Interface mutations in an antibody Fv designed against a DUF6898 protein

The starting design is an antibody Fv modelled with its heavy CDR3 lying along a strand of the target, a DUF6898 domain-containing protein from Ferruginivarius sediminum. All structures and outcomes here are computed predictions, with no binding measurements behind them.

Target sequence: MREDRVIIEFLPQGRFVKVSAMDPQTLTEVTIVGDAARGEEQLKRAALNKLRYVLERDGGGRGPARGSGGGK

Starting design: VH: QVQLQESGPGLVKPSETLSLTCTVSGYSDILGAIWGWIRQPPGKGLEWIGSIYGSELINYNPSLKTRVTISVDTSKNQFSLKLSSVTAADTAVYYCARVLSEQFGDVDRRRGAFDIWGQGTMVTVSS VL: QSALTQPPSASGSPGQSVTISCTGTSSNIGGSNFVSWYQQHPGKAPKLMIYEVSKRLSGVPDRFSGSKSGNTASLTVSGLQAEDEADYYCSSYLGRLNFVFGGGTKLTVL

A model of the two together, with the target as the first chain:
Amino acid sequence: MREDRVIIEFLPQGRFVKVSAMDPQTLTEVTIVGDAARGEEQLKRAALNKLRYVLERDGGGRGPARGSGGGK
Amino acid sequence: QVQLQESGPGLVKPSETLSLTCTVSGYSDILGAIWGWIRQPPGKGLEWIGSIYGSELINYNPSLKTRVTISVDTSKNQFSLKLSSVTAADTAVYYCARVLSEQFGDVDRRRGAFDIWGQGTMVTVSS
Amino acid sequence: QSALTQPPSASGSPGQSVTISCTGTSSNIGGSNFVSWYQQHPGKAPKLMIYEVSKRLSGVPDRFSGSKSGNTASLTVSGLQAEDEADYYCSSYLGRLNFVFGGGTKLTVL
């Protein structure tokens, strides 16, 4: 996963914020809900960590630049 | 049931801006999906115009890039297309569409294809 | 001048099989898992039939099948029926929200 290409979106929901991380190569997206008081960098890192976990569990991405790599 | 409906003027004068809106019903998370605009000149094939995801990721067909703007209005559950400086070559049926999504809880896997399309709207560029 | 090349037309008789090709490069077909096929009847919006090379969308008859070999993707329509007469487009997702369509193939059922 190339973290510099991951799209991070923040959606405020009162005291909470919904944070999405989407890998444009594999078109895989994860969402977390965090406390709005935690600051954006901590929330971004949590979303990126979840995306990396999901991508590694599922055997890598599907897309032109990543190939069909499995399990890695 | 998710439905897409294109709207906007059917006739646009040369050199003006073509402006279309896609209204999304049955789906409230407009920033959470990938939306596209595709056009088809009469008797011709499909041409991808551009796509948008969230507020940050937008990409356009290189042949149109200097004239195209795609945007989202979350308050109206709509996304829009503007194409500036139109000519007769921009006469086409314009479609909005959504990328196929397989969502499992807080994980979404998109399948790189448009599964839901509007009915299309004809835009004619003529004096 | 589509980046994906399809034959302009194809034909077959009822009950036969027809294969429509979609030829590109290693970057848009050969190395891509995101190849799809659309059917379009006159005056209608395109309808997604096949995604991810070979997966049928729910409700699509199993006589529609997709495959890929090298830089060529193929749509095969077996047991050809009159309602299969339509235009067919291949498409590929190129990464970063970038899509491309083939030039289209008019399938005639004789």

Residues are numbered sequentially along each chain, not by an antibody scheme. Heavy Asp106, Asp108 and Arg110 form backbone hydrogen bonds with target Thr31, Glu29 and Leu27, respectively, while heavy Val107 and Arg109 reach Val54 and Asp58 on a target helix. Heavy CDR2 covers target Ile7 and Met22, and the light chain meets the target around Pro24, Leu27 and Arg62.

In the first step, heavy Tyr53→Phe is expected to improve binding. The ring still rests on target Ile7 and Met22, but the hydrogen bond to target Glu29 leaves with the hydroxyl. This nonpolar patch probably suits a plain aromatic ring, since a hydroxyl can cost more to strip of water than its hydrogen bond returns. The variant becomes the incumbent, the best design so far and the base for further mutation.

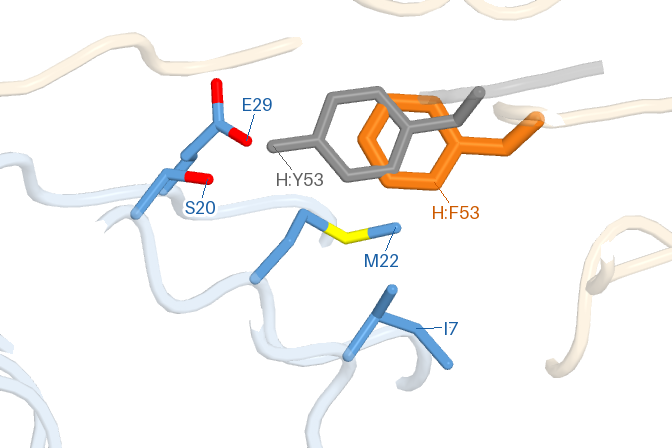
Heavy Tyr53→Phe, with the old side chain gray, the new one orange, and target Ile7, Ser20, Met22 and Glu29 blue. The close-ups each come from a single predicted structure, whose polar contacts are dashed; only those that persist from model to model count as bonds in the text.

Predicted binding with heavy Asp108→Arg/light Gly95→Ser improves. Heavy Arg108 keeps the backbone bond to target Glu29 and no longer sets a negative charge beside it. Light Ser95, like the glycine, only grazes target Pro24 and Gln25. Relief of charge repulsion is a plausible cause, although the two effects are not separated. Both mutations are carried forward.

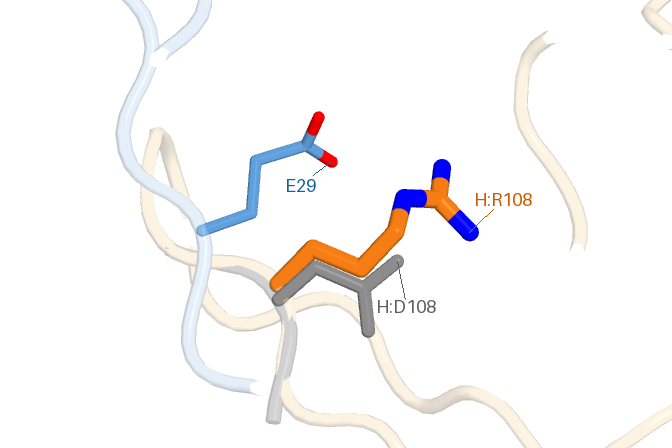
Heavy Asp108→Arg beside target Glu29.

With heavy Arg110→Phe/light Ser95→Gly, binding holds roughly steady in the model. Heavy Phe110 gives up the salt bridge to target Glu29 but retains the backbone bond and packing with target Leu27, despite a shift in pose. Light position 95 remains peripheral. Unless the mutations offset each other, that salt bridge appears dispensable. The incumbent stays.

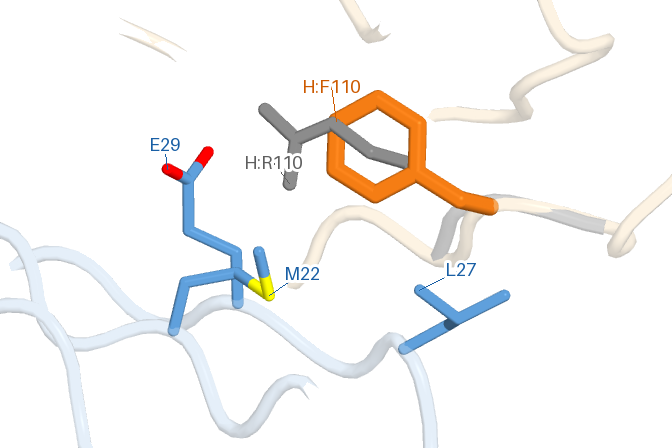
Heavy Arg110→Phe with target Met22, Leu27 and Glu29.

The variant heavy Phe53→Tyr/light Gly31→Gln gives a large loss in predicted affinity. Heavy Tyr53 still covers target Ile7 and Met22, while light Gln31 loses the glycine's faint contact with target Arg62. The pose moves, and light CDR1 packing against target Gly63 and Pro64 is lost. The restored hydroxyl probably contributes, given the first step, and replacing glycine may also distort the light loop. Neither mutation is kept.

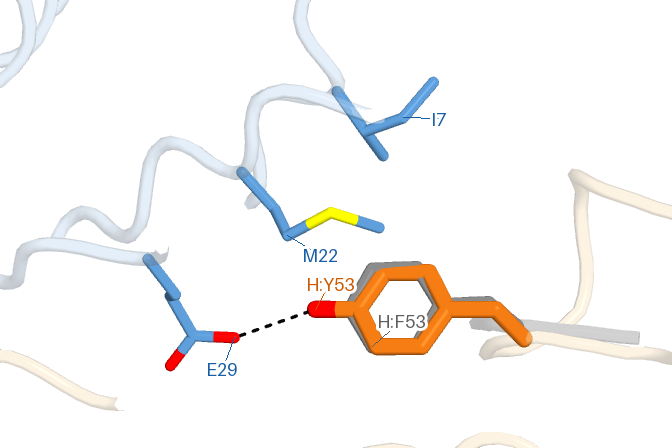
Heavy Phe53→Tyr with target Ile7, Met22 and Glu29.

Heavy Leu57→Val/heavy Arg108→His is expected to weaken binding greatly. In the incumbent, heavy Leu57 lies against target Ile7 and heavy Arg108 pairs with the backbone of target Glu29. The variant cannot be placed reliably on the target, so its contacts offer no explanation. Valine's shorter reach and a poor fit of the histidine ring are both possibilities. The incumbent is retained.

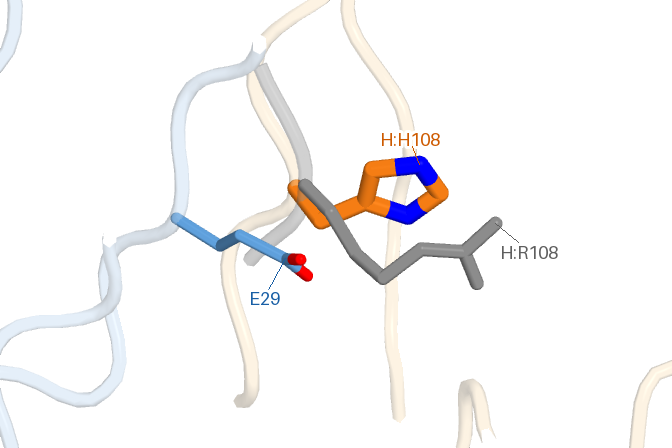
Heavy Arg108→His near target Glu29.

Modelled binding with light Phe34→Pro/light Ser95→Ile worsens sharply. Light Phe34 had spread across target Thr26, Leu27, Gly63 and Pro64, whereas light Ser95 made only glancing contact. No dependable arrangement emerges for the variant. Proline removes the aromatic surface and restricts the backbone, which could account for the result, but a contribution from the bulkier isoleucine is not excluded. The pair is discarded.

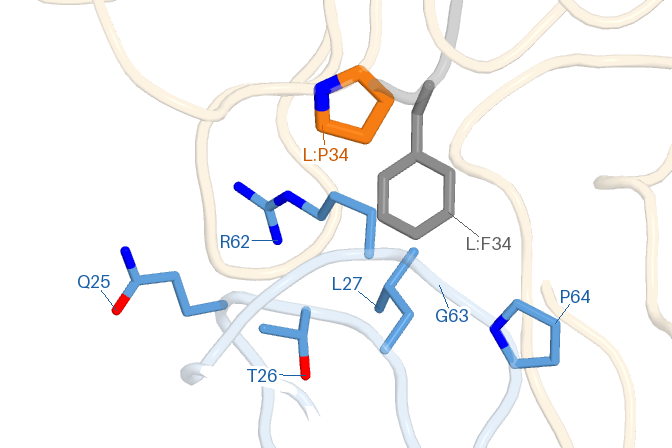
Light Phe34→Pro with target Gln25, Thr26, Leu27, Arg62, Gly63 and Pro64.

With heavy Asp106→Gly/heavy Arg110→Phe, binding drops steeply in the model. The backbone bonds to target Thr31 and Leu27 survive, but the salt bridges to target Lys50 and Glu29 disappear and the Fv shifts. Heavy Phe110 was tolerated in an earlier pairing, so suspicion falls on the glycine or on the combination. A flexible glycine may loosen the stretch of loop that pairs with the target strand. The incumbent is unchanged.

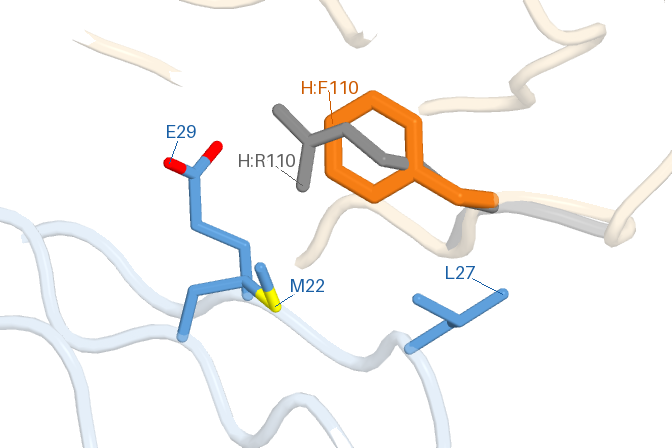
Heavy Arg110→Phe alongside target Met22, Leu27 and Glu29.

The variant light Phe34→Arg shows a large predicted loss of affinity. The ring that covered target Thr26, Leu27, Gly63 and Pro64 gives way to a flexible, charged side chain, and the placement of the Fv becomes uncertain. Made alone, this mutation shows that the position matters to the prediction, most likely because this part of the target favors a broad nonpolar partner. It is not adopted.

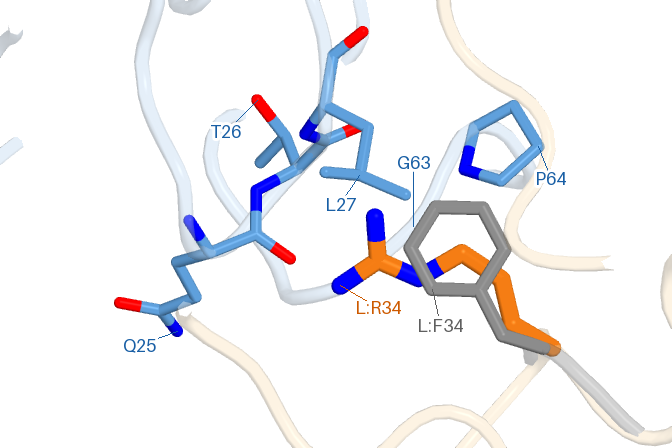
Light Phe34→Arg, laid onto the earlier design's pose, with target Gln25, Thr26, Leu27, Gly63 and Pro64.

Light Arg96→Asp is expected to improve binding greatly. The arginine had held its positive charge close to target Arg5. Aspartate forms a salt bridge with that residue and preserves the backbone bond to target Pro24. The gain belongs to this mutation alone, and the natural inference is that a repulsion has become an attraction without disturbing the backbone anchor. This variant is the new incumbent.

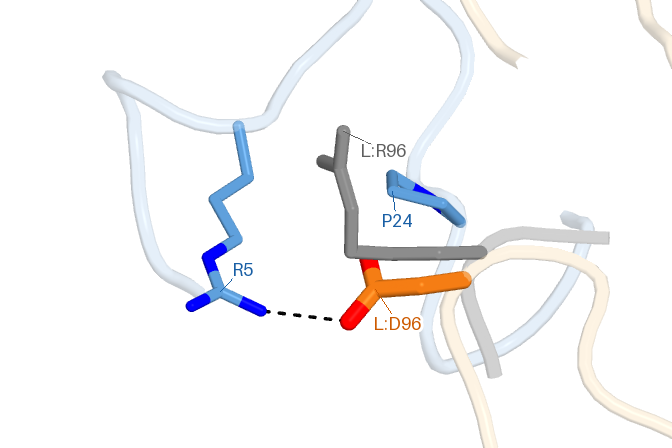
Light Arg96→Asp with target Arg5 and Pro24.

Computed binding with heavy Asp106→Glu/light Tyr93→Trp worsens severely. Heavy Glu106 keeps both the backbone bond to target Thr31 and the salt bridge to target Lys50. Light Trp93 still contacts target Leu27 but lacks the tyrosine's hydrogen bond to the backbone of target Pro24. The pose changes, and a salt bridge that the incumbent now shows between heavy Arg108 and target Glu29 is lost. Either enlarged side chain could be displacing the Fv, and neither is kept.

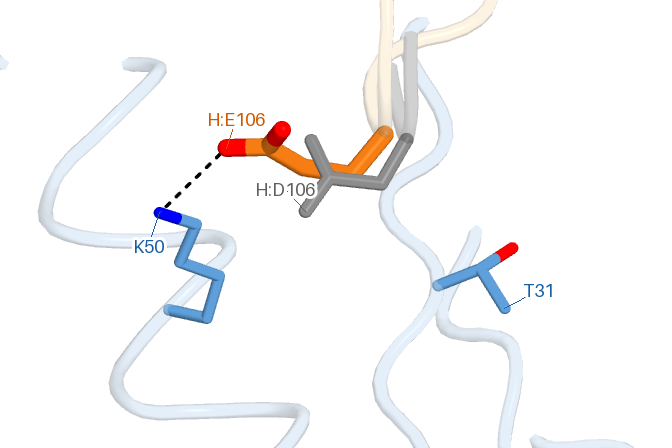
Heavy Asp106→Glu with target Thr31 and Lys50.

With heavy Phe53→Leu/light Phe34→Asn, binding drops according to the model. Heavy Leu53 no longer reaches target Ile7 and only brushes target Met22. Light Asn34 trades packing against target Thr26, Leu27 and Pro64 for a marginal contact with target Gln25, and the pose shifts. Reduced nonpolar coverage is the likely cost, though it cannot be apportioned between the sites. The incumbent keeps both rings.

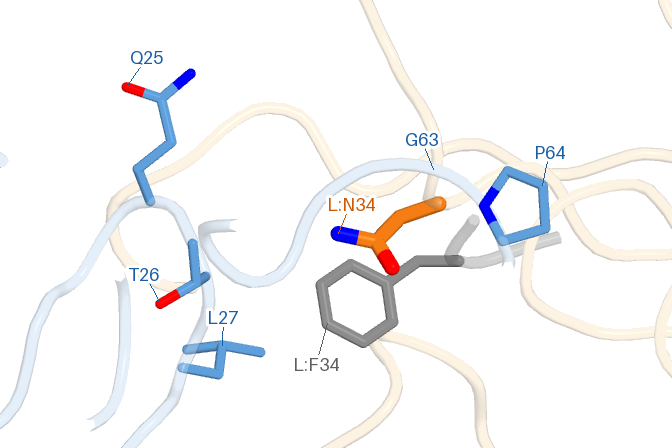
Light Phe34→Asn with target Gln25, Thr26, Leu27, Gly63 and Pro64.

The variant heavy Asp106→Arg is about level with the incumbent in predicted affinity. Arginine forfeits the salt bridge to target Lys50 and sits near the like charge of target Lys18, yet it keeps the backbone bond to target Thr31 and adds packing there. The heavy Arg108 bridge to target Glu29 also goes. The new packing may compensate, or these salt bridges may be worth little. The incumbent stands.

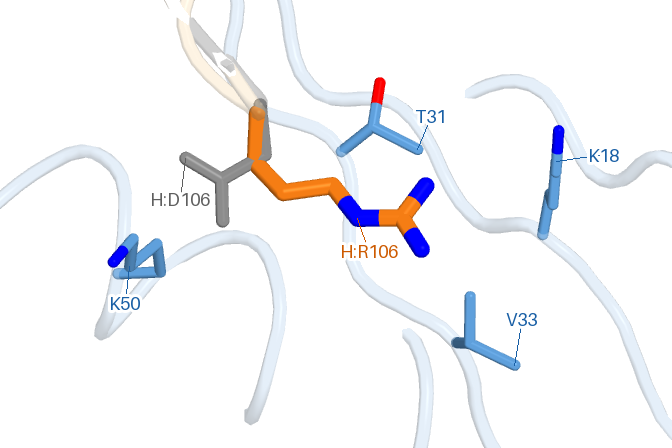
Heavy Asp106→Arg with target Lys18, Thr31, Val33 and Lys50.

Heavy Phe104→Tyr is expected to leave binding much as it is. The phenylalanine touches target Gly71, whereas the tyrosine finds no consistent partner, and the heavy Arg108 salt bridge is again absent. The target's glycine-rich tail is probably mobile, so contact with it may add little. The mutation is not carried forward.

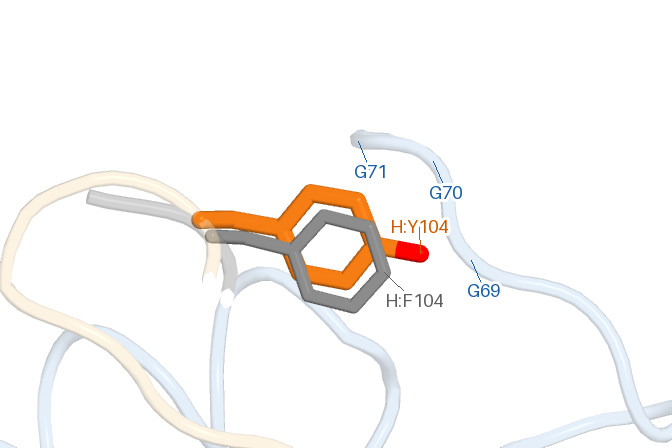
Heavy Phe104→Tyr with target Gly69, Gly70 and Gly71.

Predicted binding with heavy Asp29→Tyr/heavy Arg110→Tyr holds. Heavy position 29 has no lasting contact with the target in either form. Heavy Tyr110 maintains the backbone bond and packing with target Leu27, and replaces the salt bridge to target Glu29 with packing and a hydrogen bond. Heavy Arg108 loses its bridge too, suggesting that target Glu29 does not require a charged partner. The incumbent remains in place.

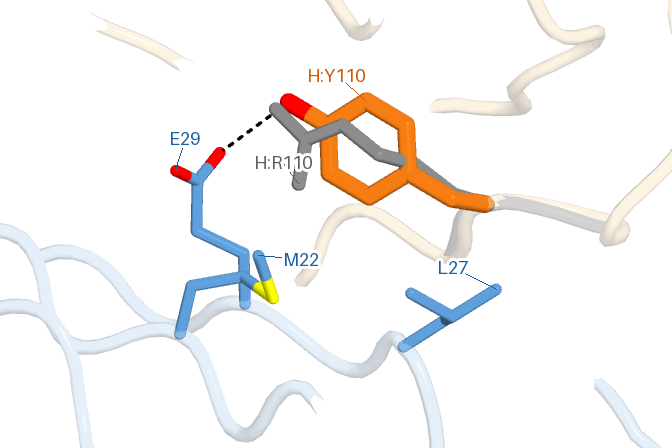
Heavy Arg110→Tyr with target Met22, Leu27 and Glu29.

With heavy Asp106→Ser/heavy Arg108→Tyr, modelled binding falls far below the incumbent's. The original residues pair with the backbone of target Thr31 and Glu29 and form salt bridges to target Lys50 and Glu29, but the variant yields no trustworthy pose. Both bridges have been lost before without penalty, so disrupted strand pairing is a more plausible, though unconfirmed, cause. Both mutations are dropped.

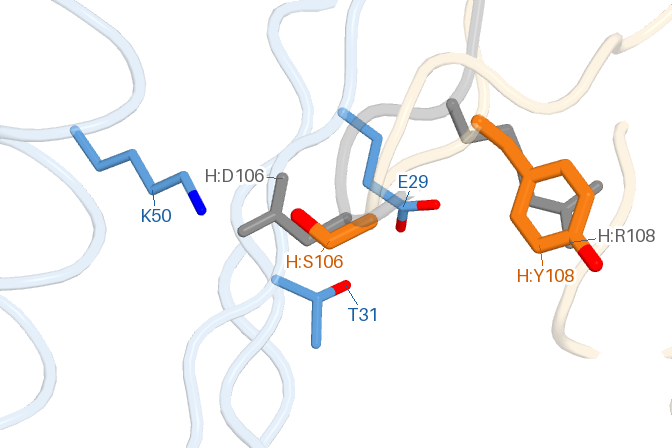
Heavy Asp106→Ser/heavy Arg108→Tyr, laid onto the earlier design's pose, with target Glu29, Thr31 and Lys50.

The variant heavy Phe53→Tyr/light Asp96→Arg brings a large loss in predicted affinity. Heavy Tyr53 regains its hydrogen bond to target Glu29, while light Arg96 keeps the backbone bond to target Pro24 and rests against it, but cannot form the salt bridge to target Arg5. The result agrees with the separate steps that favored heavy Phe53 and light Asp96, and the incumbent retains them.

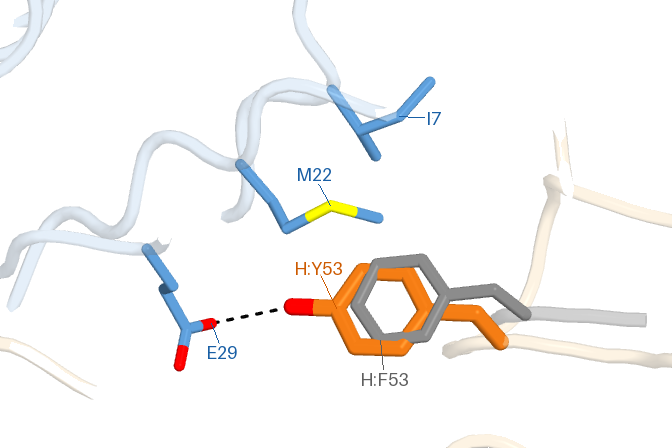
Heavy Phe53→Tyr alongside target Ile7, Met22 and Glu29.

The best design overall carries heavy Tyr53→Phe/heavy Asp108→Arg/light Gly95→Ser/light Arg96→Asp. It is predicted to bind far better than the starting design, and its interface is modelled with confidence.

Final design: VH: QVQLQESGPGLVKPSETLSLTCTVSGYSDILGAIWGWIRQPPGKGLEWIGSIFGSELINYNPSLKTRVTISVDTSKNQFSLKLSSVTAADTAVYYCARVLSEQFGDVRRRRGAFDIWGQGTMVTVSS VL: QSALTQPPSASGSPGQSVTISCTGTSSNIGGSNFVSWYQQHPGKAPKLMIYEVSKRLSGVPDRFSGSKSGNTASLTVSGLQAEDEADYYCSSYLSDLNFVFGGGTKLTVL

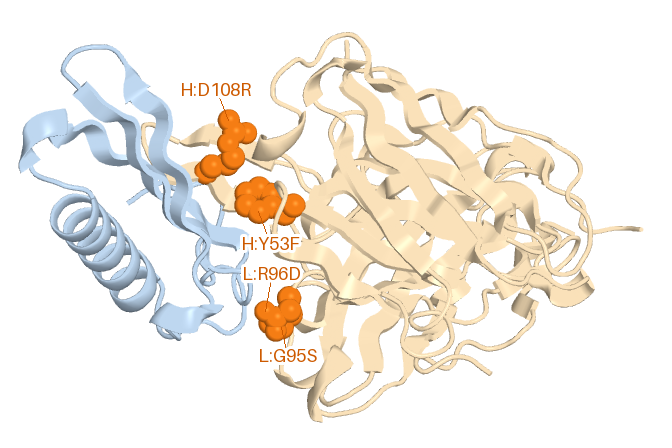
The whole final complex, with the target pale blue, the binder pale orange, and side chains that differ from the start as orange spheres.

Against this target, the predictions favor a binder whose heavy positions 106, 108 and 110 pair with the target backbone from Leu27 to Thr31, supported by aromatic packing. The clearest preferences are for aspartate at light 96 opposite target Arg5, phenylalanine at heavy 53 over target Ile7 and Met22, and phenylalanine at light 34 over target Thr26, Leu27 and Pro64. Paired mutations give less certain support to arginine at heavy 108, leucine at heavy 57 and tyrosine at light 93. Heavy 106 accepts aspartate or arginine, and heavy 110 appears to accept arginine or an aromatic ring that covers target Leu27.

The predictions disfavor a positive charge facing target Arg5, loss of the rings at heavy 53 and light 34, and probably an acid at heavy 108 beside target Glu29. Glycine, serine or glutamate at heavy 106 and histidine or tyrosine at heavy 108 warrant caution, though each was seen only with a second mutation. Salt bridges to target Glu29 and Lys50 and contact with the target's glycine-rich tail can be given up at little predicted cost where the backbone pairing and overall pose are preserved.